# Designing a nanobody against a YkgJ family cysteine cluster protein

A loop tryptophan, touched by both a phenylalanine and an isoleucine of the starting nanobody, marked the binding site on this YkgJ family cysteine cluster protein from Planctomycetota. All structures and effects on binding were computed rather than measured.

Target sequence: MSAWYAAGLRFTCTQCGNCCTGAPGHTWVSEEEVDALSRRLGLDRESFLRTYTRPVWRGGKQLVSLIEKKNNDCIFWAKGVGCTVYEDRPRQCRTWPFWRPLIDEREDWDAAARGCPGMNRGALHDATEIEVTAADDGLPE

Starting nanobody: QLQLVESGGGLVQAGGSMRLSCAASRNVSRWEMGWHRQAPGKQRELVAKIYSSFTDYADSVKGRFTISRDNTKNTVYLQMNSLKVEDTAVYYCAADPRFRIIEYWGQGTQVTVSS

The two are predicted to dock like this:
Amino acid sequence: MSAWYAAGLRFTCTQCGNCCTGAPGHTWVSEEEVDALSRRLGLDRESFLRTYTRPVWRGGKQLVSLIEKKNNDCIFWAKGVGCTVYEDRPRQCRTWPFWRPLIDEREDWDAAARGCPGMNRGALHDATEIEVTAADDGLPE
Amino acid sequence: QLQLVESGGGLVQAGGSMRLSCAASRNVSRWEMGWHRQAPGKQRELVAKIYSSFTDYADSVKGRFTISRDNTKNTVYLQMNSLKVEDTAVYYCAADPRFRIIEYWGQGTQVTVSS
């Protein structure tokens, strides 16, 4: 396979907050990620779900999203600190910027890089790693 | 480059309705799409956004505006009902690959609500 990123792409997150703040959105979490976040915060699963998440129903299927602050920031973003659960962040956050919309075309990668200071810097991710990462980004279909 | 072209703006009387369209130059089904507006002398503000079938709205437009999409036409719509003079603004379409980093903007379409 001869992708335009065959030589790999550089990325290391700088925790700038651009993905965690701004417009309202959803941060989707799996059951495994709920478990990991619950353990990190010392909460049982039910207490974590009640406090930090909201259900979202689609076509008879329940999805779970983290809640947001009133200013639309992710509940776990703290100015001056960063993501307070960074090591247990969900796949949606963990797999950025290796998502299909960004890697299918060089131009889209370059556009996203204008808003993400960690892109084109830091660790080299080879094409195989990129493909595996993009295949499991945690975003609903 | 992904291009976004807005249409459907114009002059409308208060209480009226209008539908804006945003045509994307390629498939945006995996993108978060949104409408923003900028009134004279004000900062641009989010109006509505859609990802898949999930929607969010600014408080000032809830119950009056509806965002929708037709992925077979690569088009996003903003249906605006019960329009008020304060809805007067240039309306911009935006495309975001998700994480609130807006990467592409349309040129905008003027909406003017007369009393």
């Amino acid at each position: 396979m001869s992708a335009w990123y065959a030589a790999g792409l550089r990325f290391t997150c700088t925790q700038c907050g651009n993905c965690c703040t701004g417009a309202p959105g959803h941060t989707w979490v799996s059951e495994e990620e709920v478990d990991a976040l619950s353990r990190r915060l010392g909460l049982d699963r039910e207490s974590f779900l009640r406090t930090y998440t909201r259900p979202v129903w689609r076509g008879g299927k329940q999805l779970v999203s983290l809640i947001e602050k009133k200013n639309n920031d992710c509940i776990f973003w703290a100015k001056g600190v960063g993501c307070t659960v960074y090591e247990d962040r969900p796949r949606q956050c963990r797999t950025w910027p290796f998502w299909r919309p960004l890697i299918d075309e060089r131009e889209d990668w370059d556009a996203a890089a204008r808003g993400c200071p960690g892109m084109n810097r830091g660790a080299l991710h080879d094409a195989t790693e990129i493909e595996v990462t993009a295949a499991d980004d945690g975003l609903p279909e | 480059q992904l291009q976004l072209v807005e249409s459907g703006g114009g002059l409308v009387q208060a209480g009226g309705s209008m539908r804006l369209s945003c045509a994307a130059s390629r498939n945006v089904s995996r993108w978060e799409m949104g409408w923003h507006r900028q009134a004279p002398g004000k900062q641009r503000e989010l109006v509505a956004k859609i990802y898949s079938s999930f929607t969010d709205y600014a408080d000032s437009v809830k119950g009056r505006f509806t965002i929708s999409r037709d992925n077979t036409k690569n088009t996003v719509y903003l249906q605006m009902n019960s329009l008020k003079v304060e809805d007067t603004a240039v309306y911009y379409c935006a495309a975001d690959p998700r994480f609130r980093i807006i990467e592409y903007w349309g040129q905008g379409t003027q909406v003017t609500v007369s009393s």

Numbering runs sequentially along each chain, without an antibody scheme. The tryptophan was target W96, and its partners were F99 and I101 in the binder's CDR3. CDR1 formed salt bridges to target D108 and D137, while CDR2 reached target P24, R58 and P140. Each step was made from, and compared with, the working design, meaning the best design up to that point.

## Step 1: I101P

The I101P variant showed far poorer predicted binding and was dropped. Binder I101 had rested against target N18, W96 and G115, whereas the variant could not be placed reliably. Proline may have both shrunk that nonpolar contact and constrained the CDR3 backbone.

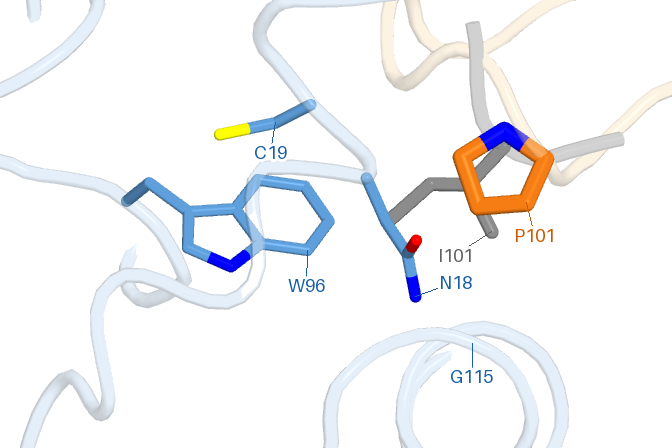
I101P near target N18, W96 and G115, with the old side chain gray, the new one orange and target residues blue. In every panel, a dashed line is a polar contact in that particular model; some don't hold up in repeat predictions, and the text doesn't count them.

## Step 2: F99Y and R100V

Relative to the working design, F99Y with R100V made a far poorer predicted binder, with no dependable pose. Binder F99 had nestled among target C19, Q92, C93, W96 and W99, where an added hydroxyl might fit badly. Binder R100 had paired with target E68 and hydrogen-bonded to the backbone of C19 and A23. Either swap could have been responsible, and neither was kept.

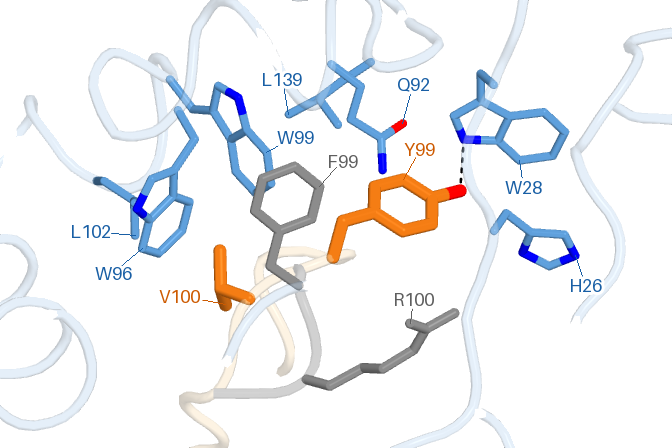
F99Y and R100V with target Q92, W96 and W99.

## Step 3: W31P and R100N

Introducing W31P and R100N loosened predicted binding, so both were discarded. In CDR1, W31 had leaned on target P101 and D108, offering a broad ring that proline cannot match. The new pose was uncertain, and the two effects could not be separated.

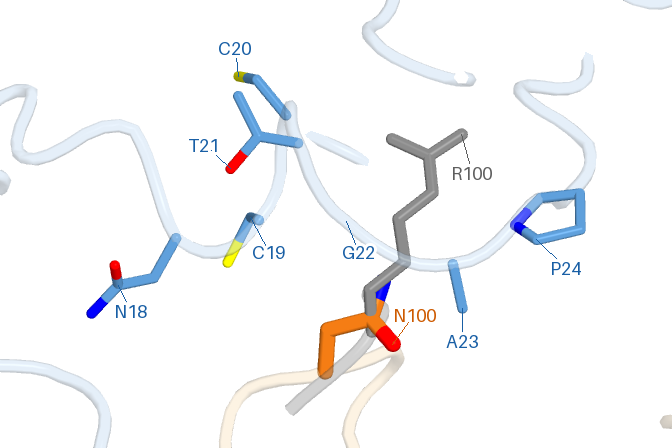
R100N overlaid on the earlier pose, beside target N18 through P24.

## Step 4: Y51I

The Y51I variant was predicted to bind far more poorly and was rejected. In CDR2, Y51 had lain against target P140 and hydrogen-bonded to its backbone. Isoleucine has neither ring nor hydroxyl, which probably mattered, although no trustworthy pose emerged to show it.

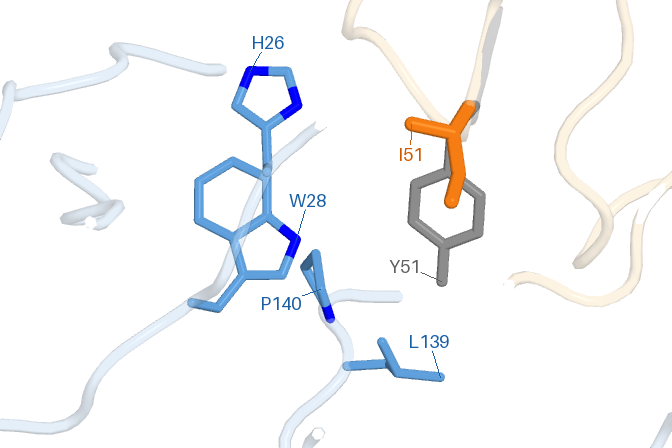
Y51I overlaid on the earlier pose, near target W28, L139 and P140.

## Step 5: R100S

Compared with the working design, R100S made a roughly equivalent predicted binder and was not adopted. Serine held no lasting contact, giving up the salt bridge to target E68 and the backbone hydrogen bonds. Elsewhere, binder P97 gained target P101, while binder K49 and F54 lost target P24 and H26, respectively. The arginine's many contacts apparently brought little net benefit.

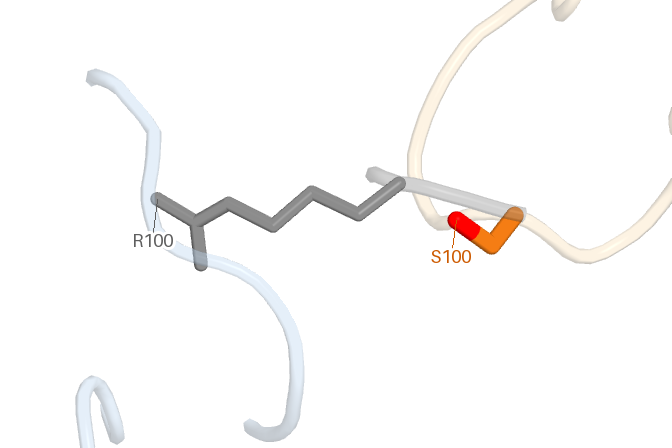
R100S with the old binder overlaid on the new pose and no target residue close enough to draw.

## Step 6: Y51R and I101L

With Y51R and I101L introduced, modelled binding became far looser, and the pair was dropped. The variant had no clear placement. Losing the tyrosine at target P140 could explain this, as in step 4, but leucine's different branching may also have fitted target W96 less well.

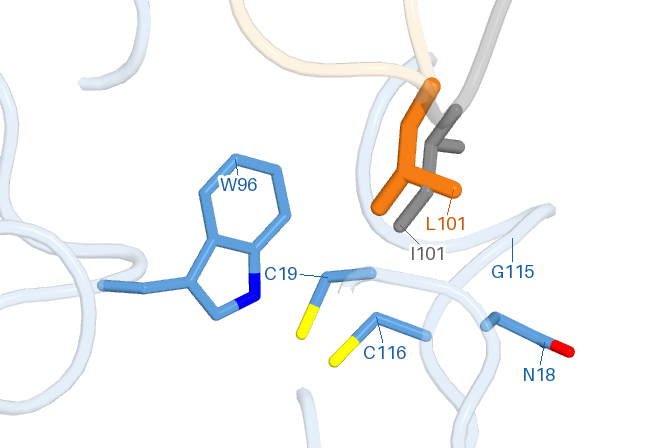
I101L with target N18, W96 and G115.

## Step 7: R100V

The R100V variant showed poorer predicted binding and was set aside without a reliable pose. Serine had shed the same arginine contacts harmlessly, so valine's branched, nonpolar side chain probably suited this CDR3 position badly. The larger drop in step 2 suggested that F99Y had added its own cost.

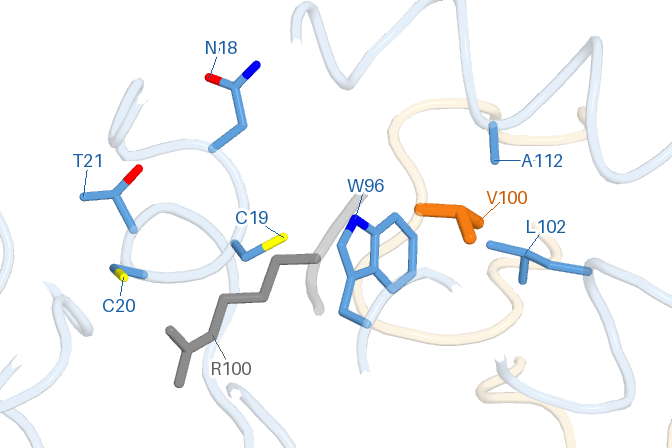
R100V overlaid on the earlier pose, near target C19, T21 and W96.

## Step 8: E32D and S52L

Against the working design, E32D with S52L made a poorer predicted binder and was not retained. E32 in CDR1 had no stable target partner, while S52 in CDR2 had hydrogen-bonded to target R58, which a leucine side chain cannot do. With the pose unresolved, neither swap could be singled out.

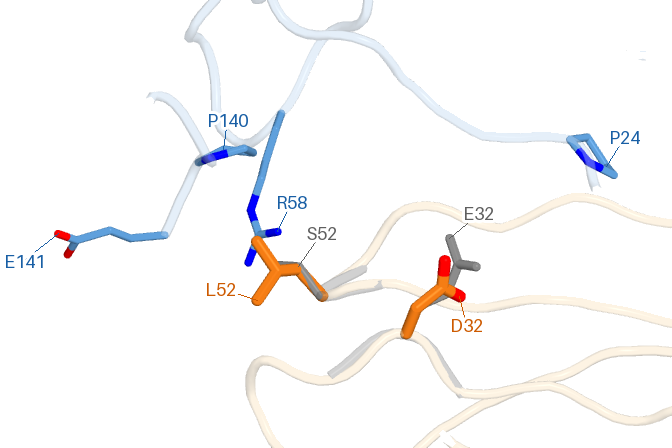
S52L and E32D overlaid on the earlier pose, with target R58, P140 and E141.

## Step 9: Y104Q

Introducing Y104Q gave looser predicted binding, so tyrosine stayed. At the end of CDR3, Y104 had hydrogen-bonded to target D108. Glutamine can also donate a hydrogen bond but may have lacked the ring's reach and rigidity; its placement remained uncertain.

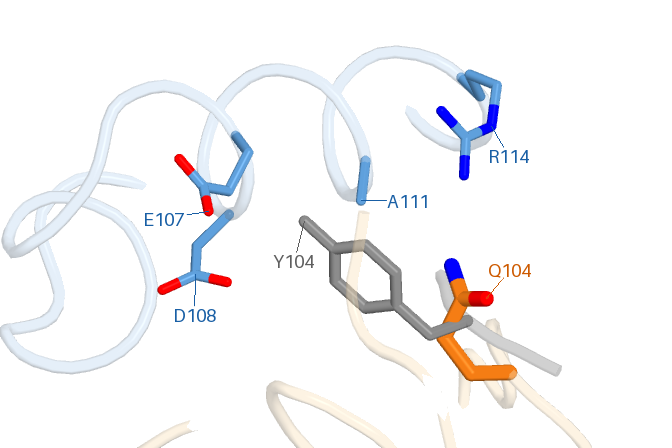
Y104Q with target E107, D108 and A111.

## Step 10: R98H and R100S

The variant carrying R98H and R100S showed poorer computed binding and was dropped. In CDR3, R98 had only grazed target H26, W28, Q92, W96, W99 and L139. Since R100S alone had been neutral, histidine was the likelier cause, though with no settled pose the contacts did not explain why.

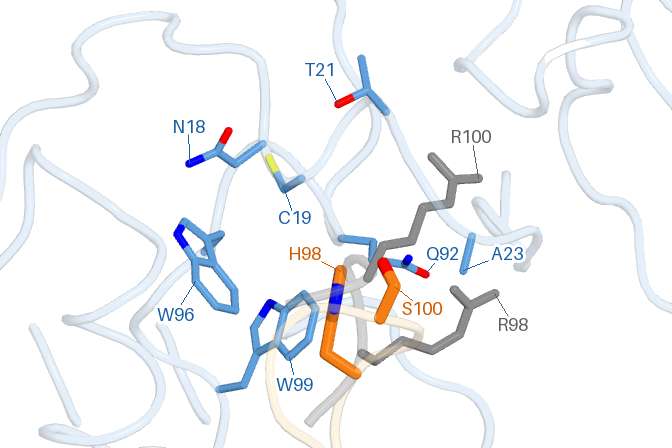
R98H and R100S with target C19, Q92, W96 and W99.

## Step 11: S53G and R100G

Relative to the working design, S53G with R100G made a poorer predicted binder, and the pair was discarded. The swaps removed the CDR2 hydroxyl that had bonded to target R58 and the CDR3 charge paired with target E68. Glycines may also make loops floppier, but the pose was unreliable and neither swap was isolated.

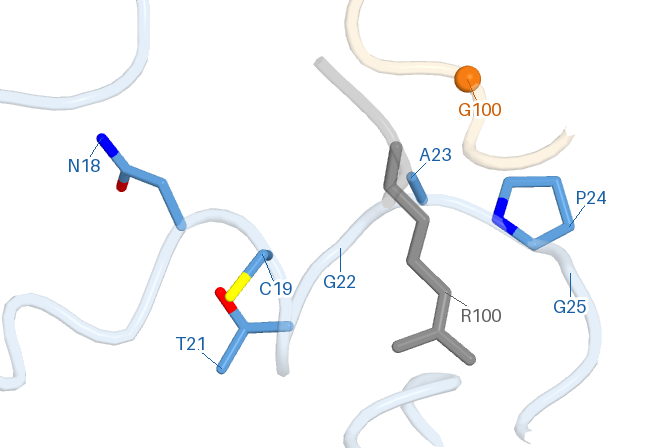
R100G beside target N18, C19 and T21 through G25.

## Step 12: R30A

When R30A was introduced, predicted binding loosened, so arginine was retained. This CDR1 residue had formed a salt bridge with target D137. Alanine's lack of charge or length probably explained the loss, although the variant could not be positioned with confidence.

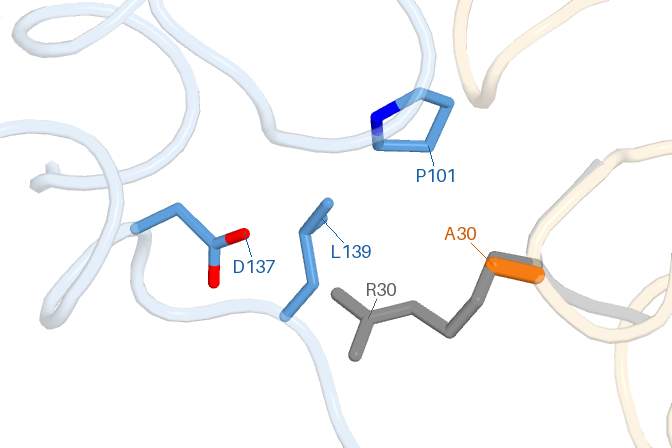
R30A with target P101, D137 and L139.

## Step 13: R26H and R100S

The variant with R26H and R100S showed far poorer predicted binding and was rejected, lacking a convincing pose. In CDR1, R26 had made a salt bridge to target D108. Given the neutral result for R100S alone, the shorter, mostly uncharged histidine was the probable cause.

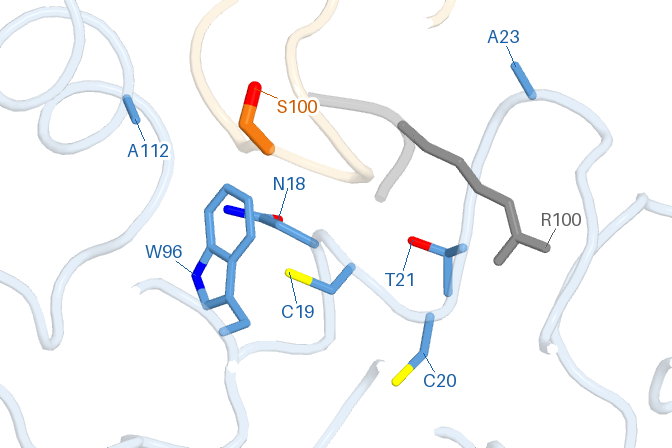
R100S overlaid on the earlier pose, near target C19, T21 and A23.

## Step 14: R98G

Compared with the working design, R98G made a better predicted binder and was carried forward. Arginine had brushed several target residues without engaging any firmly, and glycine merely skimmed target W99. In CDR2, the backbone of S53 bonded to target R58 as S52 let go, and F54 traded target H26 for P140.

Removing a bulky, poorly satisfied side chain may have let the loops settle, which would also fit the poor result with histidine.

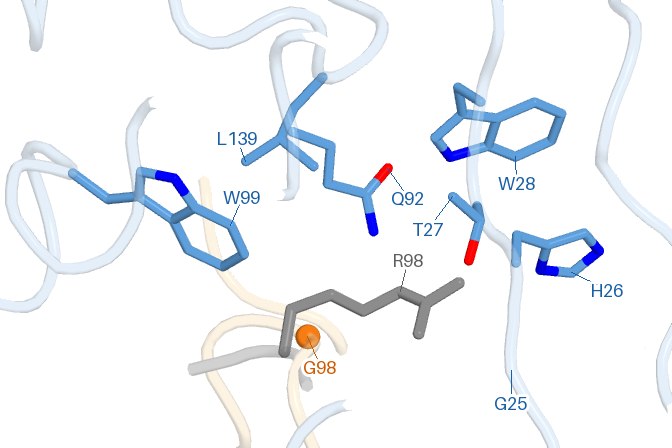
R98G with target H26, W28, Q92 and W99.

## Step 15: R26S and S52R

Adding R26S and S52R made predicted binding far looser, and neither was kept. Binder S52 had bonded to the backbone of target E141; arginine instead formed salt bridges with target D137 and E141 and bonded to the backbone of L139 and P140. However, binder S26 lost the bridge to target D108, and binder R30, K49 and S53 lost bonds to target D137, P24 and R58, respectively. The new contacts apparently could not offset these losses.

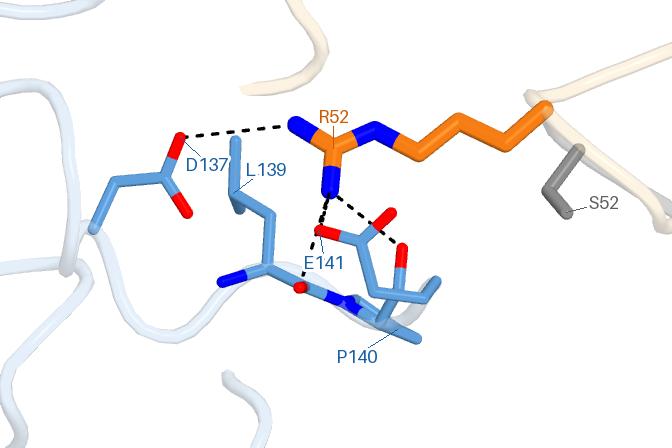
S52R with target D137, L139, P140 and E141.

## Step 16: Y51F and I102P

The variant with Y51F and I102P showed poorer modelled binding and was dropped. Binder F51 lay against target L139 and P140 but lacked tyrosine's hydrogen bond. In CDR3, proline gave up the contacts of I102 with target L102, A111 and A112. Binder I101 also lost target G115, and binder S53 its backbone bond to target R58. Either swap could have done the damage.

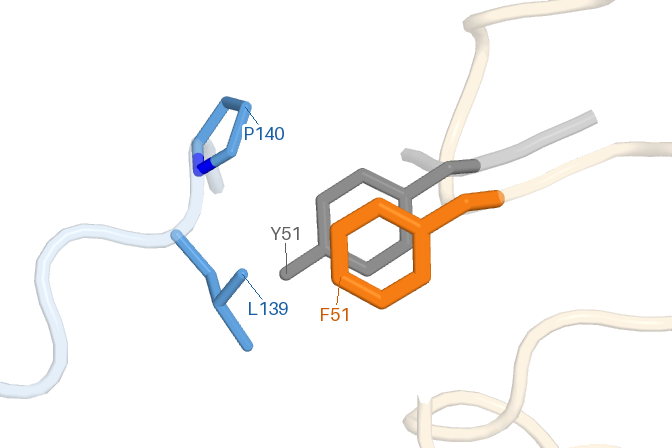
Y51F with target L139 and P140.

## Step 17: R100G and E103T

Relative to the working design, R100G with E103T made a far better predicted binder, and both were kept. Glycine surrendered the arginine's bonds to target T21, A23 and E68. Further along CDR3, E103 had held no lasting contact, whereas threonine settled against target A111 and A112. Binder Y51 gained target L139 and binder S52 regained target R58, while binder I102 lost target A112 and the S53 backbone bond lapsed.

A small, uncharged threonine plausibly suited these helical alanines better than glutamate, and glycine may have eased the loop. Neither was tried alone, so the credit belonged to the pair.

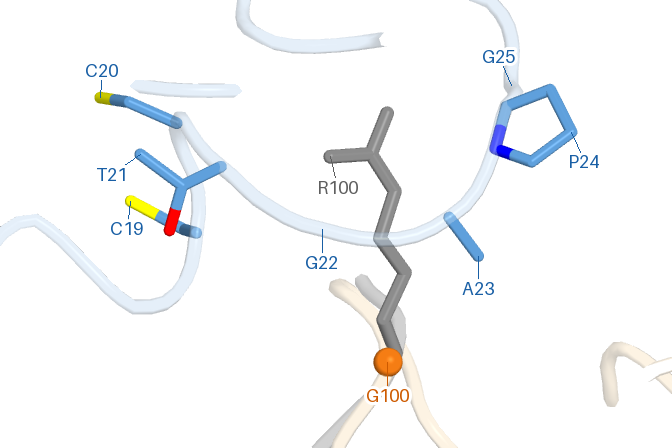
R100G beside target C19 through G25.

## The final design and what the target wants

The best design carried R98G, R100G and E103T. It was predicted to bind far better than the start, with a confidently modelled interface.

Final sequence: QLQLVESGGGLVQAGGSMRLSCAASRNVSRWEMGWHRQAPGKQRELVAKIYSSFTDYADSVKGRFTISRDNTKNTVYLQMNSLKVEDTAVYYCAADPGFGIITYWGQGTQVTVSS

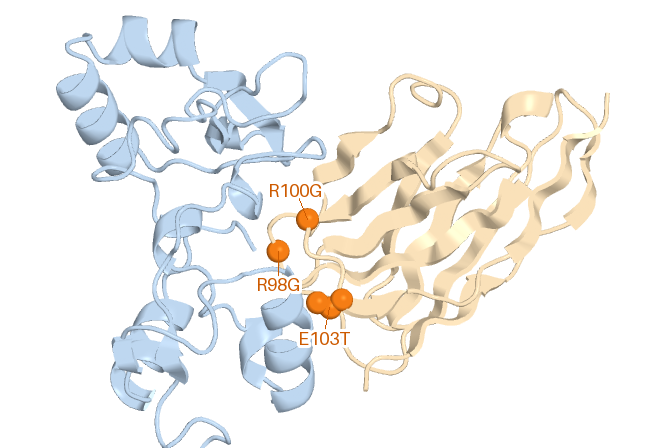
The final complex, with the target pale blue, the binder pale orange and the changes R98G, R100G and E103T as orange spheres.

The predictions favored a nonpolar CDR3 core, with binder F99 against target W96 and W99 and binder I101 alongside. Other binder rings covered target prolines: W31 at P101, and Y51 and F54 at P140. Around these, the favored binder kept R26 and Y104 bonded to target D108, small hydroxyl side chains at 52 and 53 for target R58, and R30, which ended up against target P101 instead of D137.

In the rest of CDR3, the predictions favored glycine at 98, and glycine at 100 together with threonine at 103. They argued against proline at binder position 101, valine at 100, and replacing Y51 with isoleucine or Y104 with glutamine. Paired swaps also suggested avoiding a hydroxyl on F99, large side chains at 52, and any loss of the R26 charge.